# Designing a Minibinder for a VOC Domain-Containing Protein

The target is a VOC domain-containing protein.

Target sequence: MILNHVSVGASDVVKAVGFYDSVLSTLSIKRAHYIENIAAAYGENFEFWVGSPCEGKATSSNGAHVAFNAPSKEAVDQFYARAIELGGSCAGKPGLRPEYGEAYYAAFVRDLDGNKIEAVSM

Starting binder sequence: GIRTMRKAFELEKADGTKVNITINMEMDDDGISVSRVTASTSVYDSETMDAIKEQVILMHRELLAQQ

Predicted starting complex, target first:
């Protein structure tokens, strides 16, 4: 894997950790650390971080997103439903994406700060 | 029992200013699970937050290597 880790910003770290704890649990991804009021890390190798931006409010780049591996199509569905339940927004409903590959099944949401995230099963 | 690890260090920022950082890490009874992490610093900027995150990872790896 060529990425050591990725990080996204959150204006309210406590709320963001609540969101990601629940949403990533649908993909069997656990929080590895929570540095109180600063940031949380997820994955056995600390691959994904969410934390407070140092300047101003959190922003997200147009065209950027983070894709998480999902263990099944059901996990993709649960990822999407849980994110919407917790106040995220739809950026692409669960479904096959044959233009990306025959078995590519994915959902896209935006988190509480507008960061685009994806769950994908292949 | 409870295992704790504390690291205190000085970060020299790119502009030459120096920041004192203290990180406390508490482990659960199993000696593997981290139960609490806190960090104390007078400066909350990008360089300082990156240094804290890096040190937390290094501290966790150090604890695992002692297994």
């Amino acid at each position: 894997m060529i990425l050591n880790h990725v990080s996204v910003g959150a204006s309210d770290v406590v709320k963001a950790v609540g969101f990601y704890d629940s949403v990533l649990s649908t993909l069997s991804i656990k929080r590895a650390h929570y540095i109180e009021n600063i940031a949380a890390a997820y994955g056995e190798n600390f691959e994904f971080w969410v934390g407070s931006p140092c300047e101003g409010k959190a922003t997200s780049s147009n065209g950027a997103h983070v894709a998480f591996n999902a263990p099944s199509k059901e996990a993709v569905d649960q990822f999407y439903a849980r994110a919407i339940e917790l106040g995220g927004s739809c950026a692409g409903k669960p479904g096959l994406r044959p233009e990306y590959g025959e078995a590519y099944y994915a959902a896209f949401v935006r988190d509480l700060d507008g960061n685009k995230i994806e769950a994908v099963s292949m | 029992g409870i295992r704790t690890m504390r690291k205190a260090f000085e970060l020299e920022k790119a502009d030459g200013t120096k920041v004192n950082i203290t990180i406390n890490m508490e482990m659960d009874d199993d000696g593997i699970s981290v139960s609490r992490v806190t960090a104390s610093t007078s400066v909350y900027d990008s360089e300082t937050m990156d240094a804290i995150k890096e040190q937390v990872i290094l501290m966790h790896r150090e604890l695992l290597a002692q297994q």

Every structure and binding outcome here comes from computation, not from experiment.

## 1. V56S

The starting binder has no reliable modelled placement, so its helix residue Val56 has no assignable contacts. What does V56S do?

Predicted binding is stronger, and this mutant becomes the working design. Ser56 hydrogen-bonds to target His33, suggesting that a small polar side chain helps locate the helix.

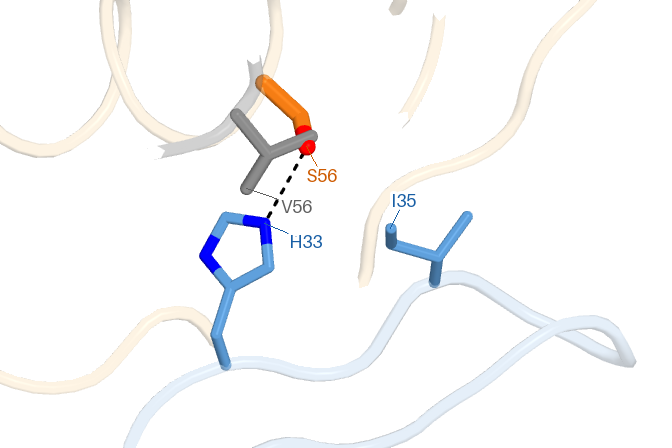
V56S near target His33 and Ile35, with the old side chain gray, the new one orange and target residues blue. Each close-up shows one of several predicted models, with close polar atoms joined by dashes; only those that persist from model to model count as bonds in the text.

## 2. V37F

Val37, in the binder's third strand, rests against target His33, Tyr34 and Ile35 and pairs backbones with Tyr34 and Glu36. How does V37F fare?

Predicted binding is far weaker, so Val37 stays. The mutant cannot be placed reliably, perhaps because the ring crowds the paired strands.

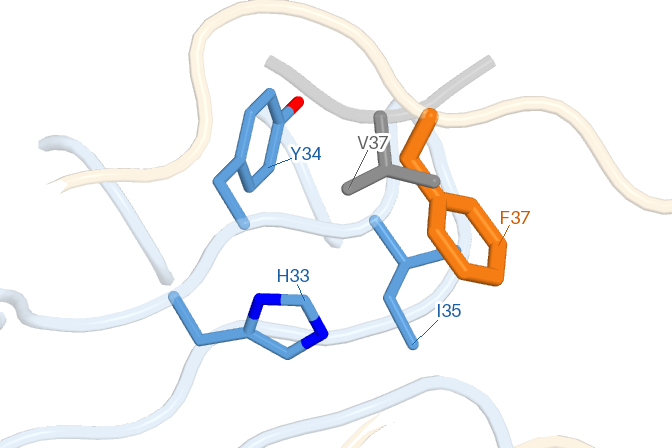
V37F beside target His33, Tyr34 and Ile35.

## 3. S33G

Binder Ser33, in the same strand, lies against target Ala32. What follows from S33G?

The mutation is predicted to boost binding and is kept. Gly33 only grazes Ala32. Backbone pairing with that target residue passes from binder Val34 to Ser35, which also gains side-chain hydrogen bonds to target Ala32 and His33, while binder Val34 and His60 lose interactions with His33. Glycine may let the strand settle differently.

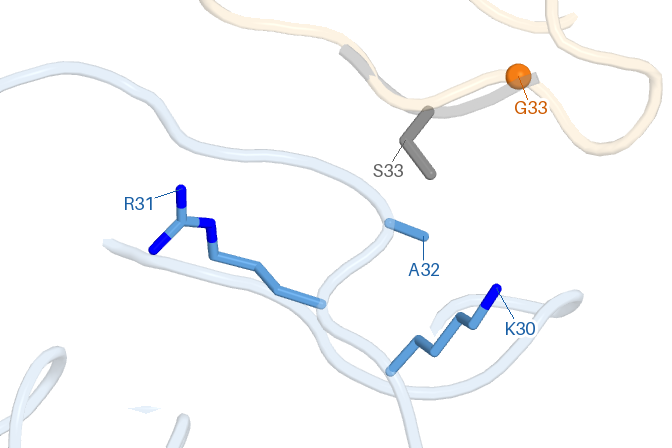
S33G with target Lys30, Arg31 and Ala32.

## 4. V37M

Binder Val37 now touches target Ile35 and still pairs with Tyr34 and Glu36. What happens with V37M?

It is predicted to diminish binding greatly and is dropped. No dependable complex emerges. Methionine, though flexible, is longer and lacks valine's strand-favoring branch, and either difference could matter.

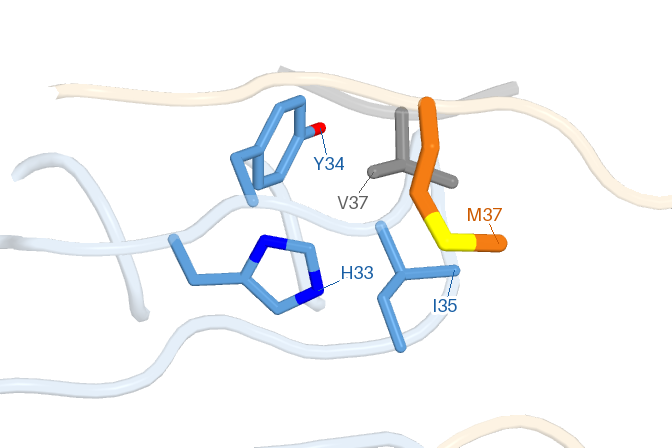
V37M beside target His33, Tyr34 and Ile35.

## 5. R36L/Y44K/S46T

Binder strand residue Arg36 touches target Tyr34 and forms a salt bridge with Glu36. The binder's loop residue Tyr44 grazes target Ile38, and its helix residue Ser46 meets target Cys54. What does R36L/Y44K/S46T do?

Predicted binding is much weaker, and the working design stands. Leu36 retains only target Tyr34, Lys44 brushes Cys54, and Thr46 keeps Cys54. Binder Ile57 also loses target His33. The missing salt bridge is a plausible cause, but it is not isolated.

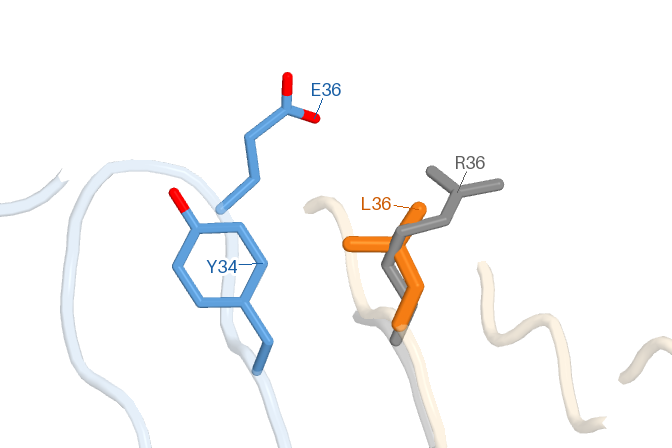
R36L with target Tyr34 and Glu36.

## 6. I32V/G33S/K53R

Binder loop residue Ile32 skims target Lys30, Gly33 skims target Ala32, and helix residue Lys53 lies across target Ile35 and Trp49. How does I32V/G33S/K53R compare?

The mutant is discarded, as predicted binding is far weaker. With no trustworthy placement, contacts cannot show why. Undoing the glycine or crowding the helix with arginine might contribute.

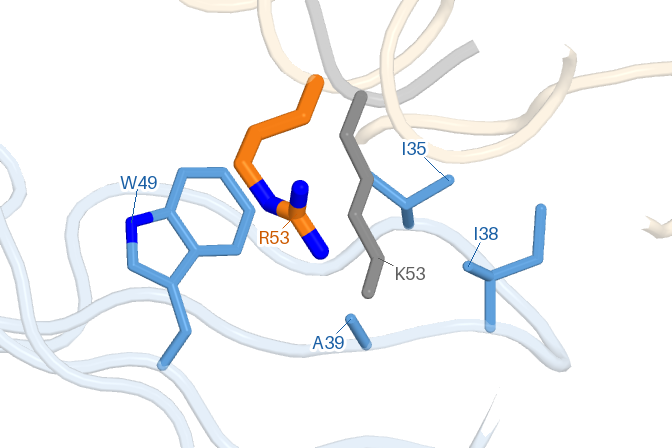
K53R among target Ile35, Ile38, Ala39 and Trp49.

## 7. S35G

Binder strand residue Ser35 pairs backbones with target Ala32 and Tyr34, while its hydroxyl bonds to His33 and the Ala32 backbone. What is the effect of S35G?

Predicted binding is weaker, so serine remains. Gly35 preserves the pairing but lacks the hydroxyl's bonds. Binder His60 engages target His33, while binder Lys53 loses target Ile35. Glycine may leave this part of the strand too flexible.

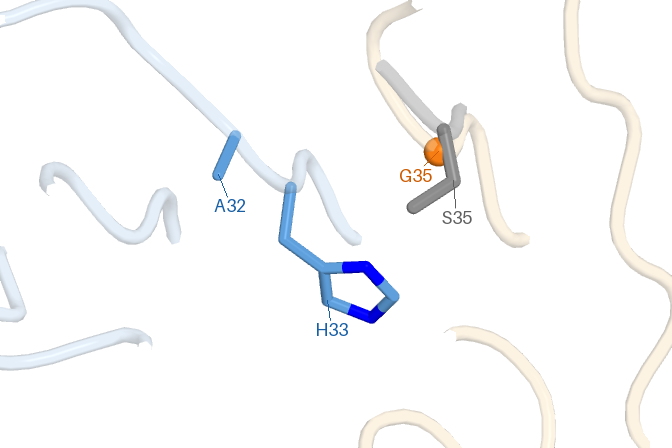
S35G with target Ala32 and His33.

## 8. I32Q

Binder Ile32 makes only glancing contact with target Lys30. What comes of I32Q?

Predicted binding is essentially unchanged, and the mutation is not adopted. Gln32 meets Lys30 just as lightly, so neither side chain appears to contribute much.

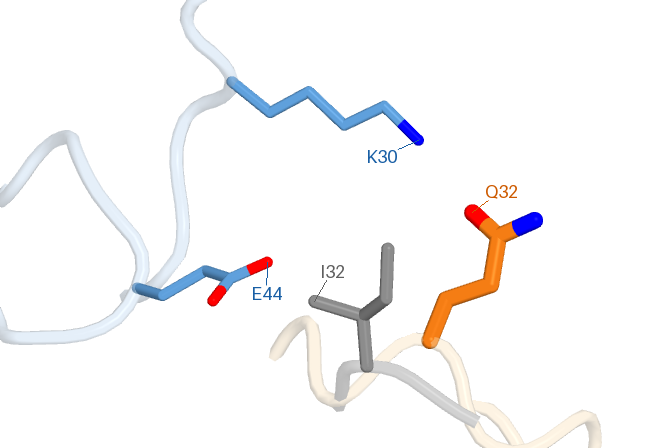
I32Q near target Lys30 and Glu44.

## 9. I32E/S35A/I57V

Binder Ile32 grazes target Lys30, Ser35 bonds to target Ala32, His33 and Tyr34, and helix residue Ile57 sits against target His33, Phe46 and Trp49. How does I32E/S35A/I57V fare?

Together they are predicted to boost binding, and all enter the working design. Glu32 has no persistent contact here, Ala35 keeps only the backbone pairing, and Val57 retains target Phe46 and Trp49. Binder His60 now touches and hydrogen-bonds to target His33.

No single mutation can be credited, but the serine hydroxyl is evidently dispensable in this combination. Alanine may hold the strand steadier than glycine does.

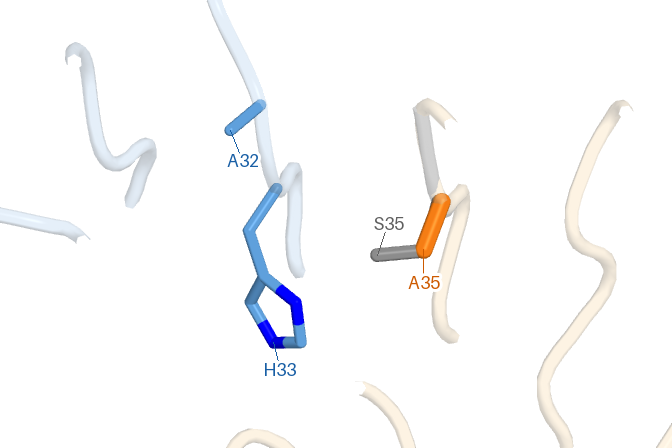
S35A with target Ala32 and His33.

## 10. S56E

Binder Ser56 hydrogen-bonds to target His33. What does S56E bring?

Predicted binding is far weaker, and Ser56 stays. The mutant has no reliable docked position. Since valine also does worse than serine, the site probably favors a side chain that is both small and polar.

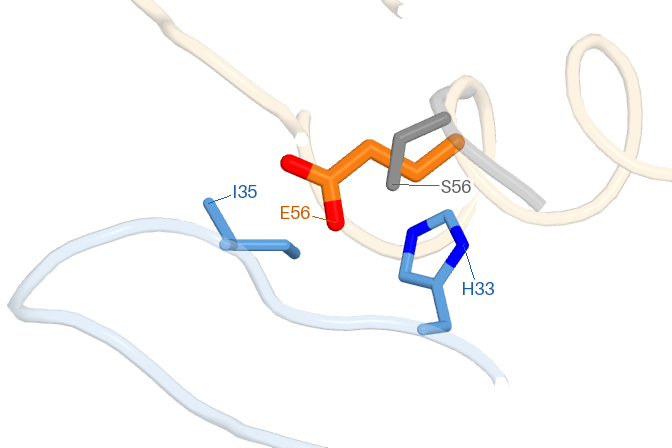
S56E laid onto the earlier design's pose, near target His33 and Ile35.

## 11. A35F/R36N

Binder Ala35 pairs with target Ala32 and Tyr34, and Arg36 forms its salt bridge with target Glu36. What happens with A35F/R36N?

The pair is predicted to diminish binding sharply and is rejected. Neither new residue holds a lasting contact, and binder Val37 loses its pairing with target Tyr34, although Ser56 gains target Ile35. The strand seems to peel partly away, which either mutation could cause.

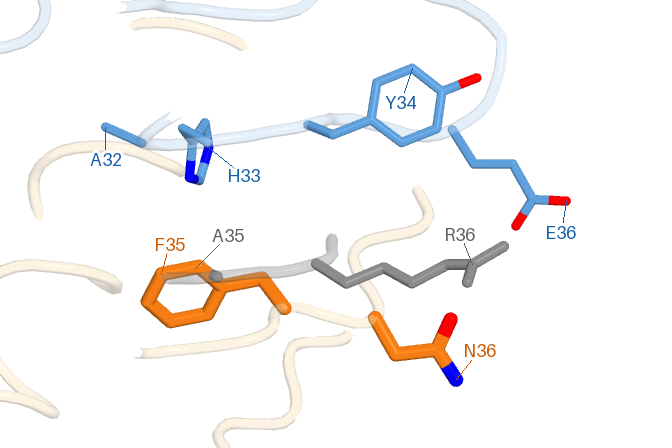
A35F/R36N along target Ala32, His33, Tyr34 and Glu36.

## 12. Y44F/L58A

Binder Tyr44 brushes target Ile38, while binder helix residue Leu58 has no regular target partner. What does Y44F/L58A do?

Predicted binding is stronger, and both mutations carry forward. Phe44 still brushes Ile38, Ala58 remains unengaged, and binder Ser46 loses target Cys54. These contacts do not explain the gain, which might arise within the binder's own fold.

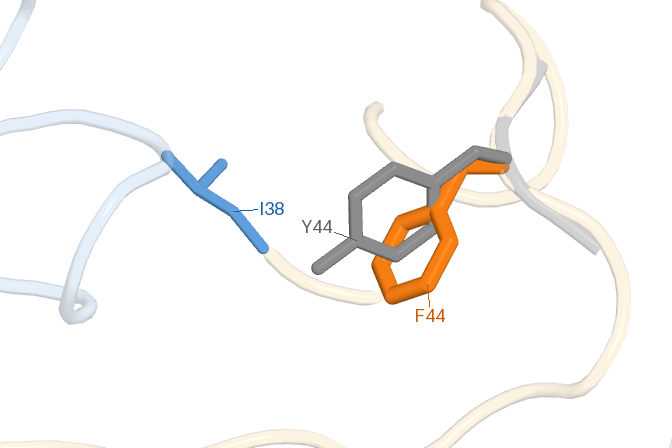
Y44F near target Ile38.

## 13. E54R

Glu54, on the binder's helix, has no sustained target contact. How does the charge reversal E54R fare?

Glu54 is retained, because predicted binding is weaker. Arg54 finds no partner either, but binder Met49 loses target Ile38 as binder Ser46 regains target Cys54. The altered charge may shift the helix indirectly.

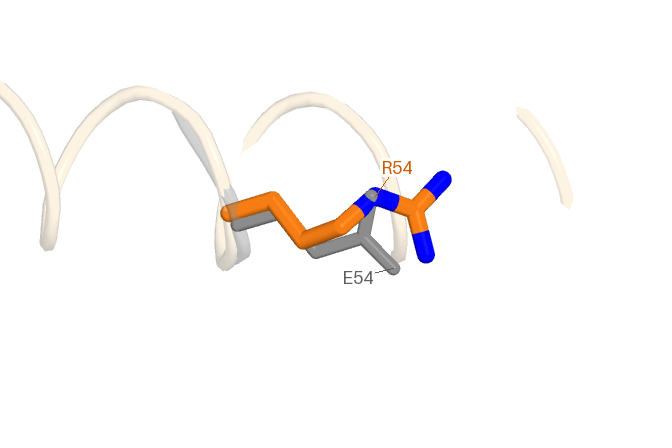
E54R, with no target residue close enough to draw.

## 14. G33S/V37A/M49K

Binder Gly33 grazes target Ala32, Val37 nestles against target His33 and Ile35, and helix residue Met49 spans target Ile38, Ser52 and Cys54. What follows from G33S/V37A/M49K?

Predicted binding is much weaker, leaving the working design unchanged. Ser33 also grazes Ala32, Ala37 keeps only its backbone pairing, and Lys49 hydrogen-bonds to target Ser52 and the Pro53 backbone. Among other shifts, binder Lys53 loses target Trp49 and binder Val57 loses target His33. Reduced nonpolar packing is a likely cost, though the mutations' shares are unknown.

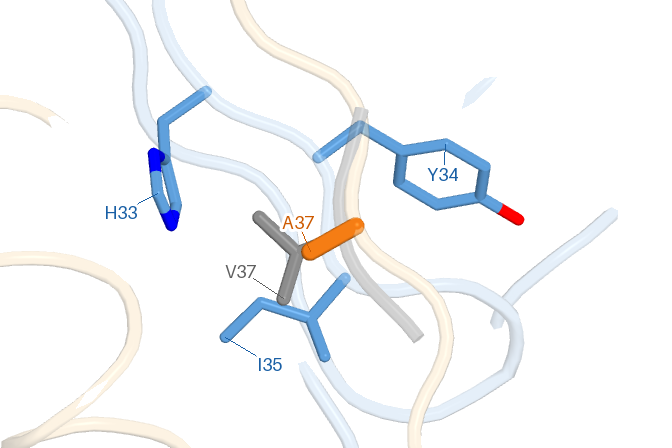
V37A beside target His33, Tyr34 and Ile35.

## 15. L64K

Leu64, near the end of the binder's helix, does not consistently reach the target. What is the effect of L64K?

It is predicted to diminish binding and is set aside. Lys64 is likewise unengaged, while binder His60 gains target Ala32 and binder Val57 loses target His33. The effect looks indirect, and its cause is unclear.

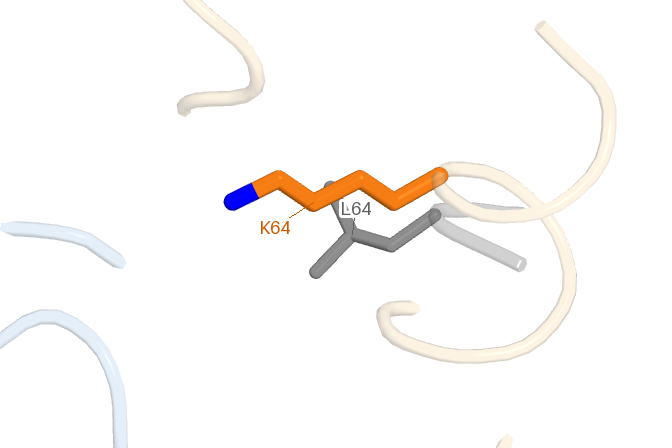
L64K, with no target residue near enough to show.

## 16. A35K/M49L

Binder Ala35 pairs with target Ala32 and Tyr34, and Met49 covers target Ile38, Ser52 and Cys54. How does A35K/M49L compare?

Predicted binding is weaker, so neither mutation is kept. Lys35 loses the pairing, and Leu49 reaches only Cys54. Binder Val37 and Lys53 lose target Tyr34 and Ile35, respectively. New contacts from binder Phe44 to target Ser52 and Cys54, and from Ser56 to target Ile35, apparently cannot compensate. Lysine's bulk or leucine's shorter reach could be responsible.

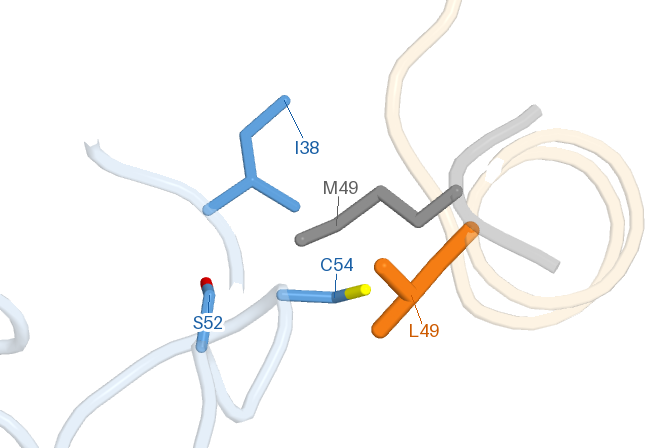
M49L with target Ile38, Ser52 and Cys54.

## 17. V57A

In the current working design, Val57 contacts target His33 as well as Phe46 and Trp49. What does V57A do?

It is predicted to diminish binding, so valine stays. Ala57 keeps Phe46 and Trp49 but loses His33, probably because a methyl group underfills this aromatic patch.

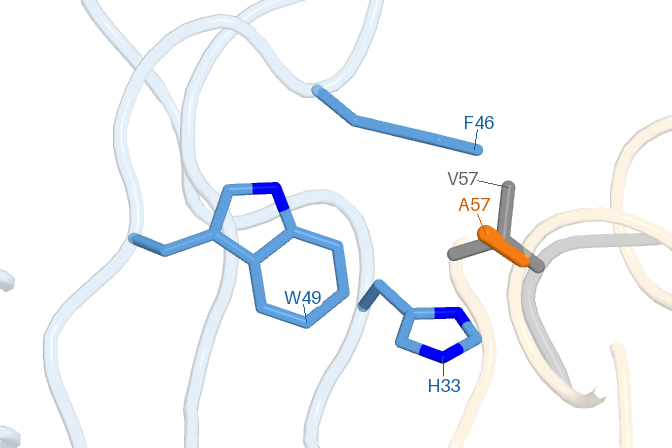
V57A against target His33, Phe46 and Trp49.

## The final design

The best design is mutant 12, which carries I32E/S33G/S35A/Y44F/V56S/I57V/L58A. Its predicted binding is far stronger than the starting binder's, and its interface is modelled with confidence.

Final sequence: GIRTMRKAFELEKADGTKVNITINMEMDDDGEGVARVTASTSVFDSETMDAIKEQSVAMHRELLAQQ

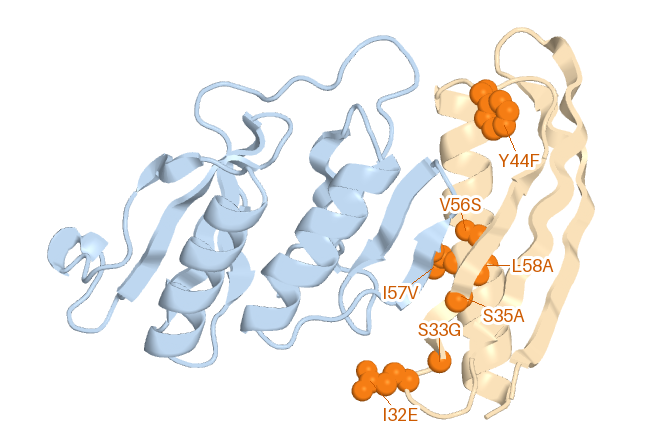
The final complex, with the target pale blue, the binder pale orange and side chains that differ from the start as orange spheres.

## What this target wants

The predictions favor a binder strand paired with the backbone of target Ala32, Tyr34 and Glu36. Along that strand, they favor glycine at 33, a small residue such as alanine at 35, arginine at 36 for target Glu36, and compact, branched valine at 37. Binder Glu32 forms a salt bridge with target Lys30 in the final model, but this contact is not consistent across models.

On the binder's helix, they favor small, polar Ser56 together with His60 for hydrogen bonding to target His33. Nonpolar coverage comes from binder Met49 over target Ile38 and Cys54, from the long side chain of Lys53 across target Ile35 and Trp49, and from a branched residue at 57 against target Phe46 and Trp49.

The predictions disfavor larger residues at binder position 37, glycine at 35, valine or glutamate at 56, and alanine at 57. Bulk at 35 and replacements of Arg36 or Met49 also look unfavorable, though they appear only in combinations. Even away from the interface, positively charged residues at 54 and 64 weaken predicted binding.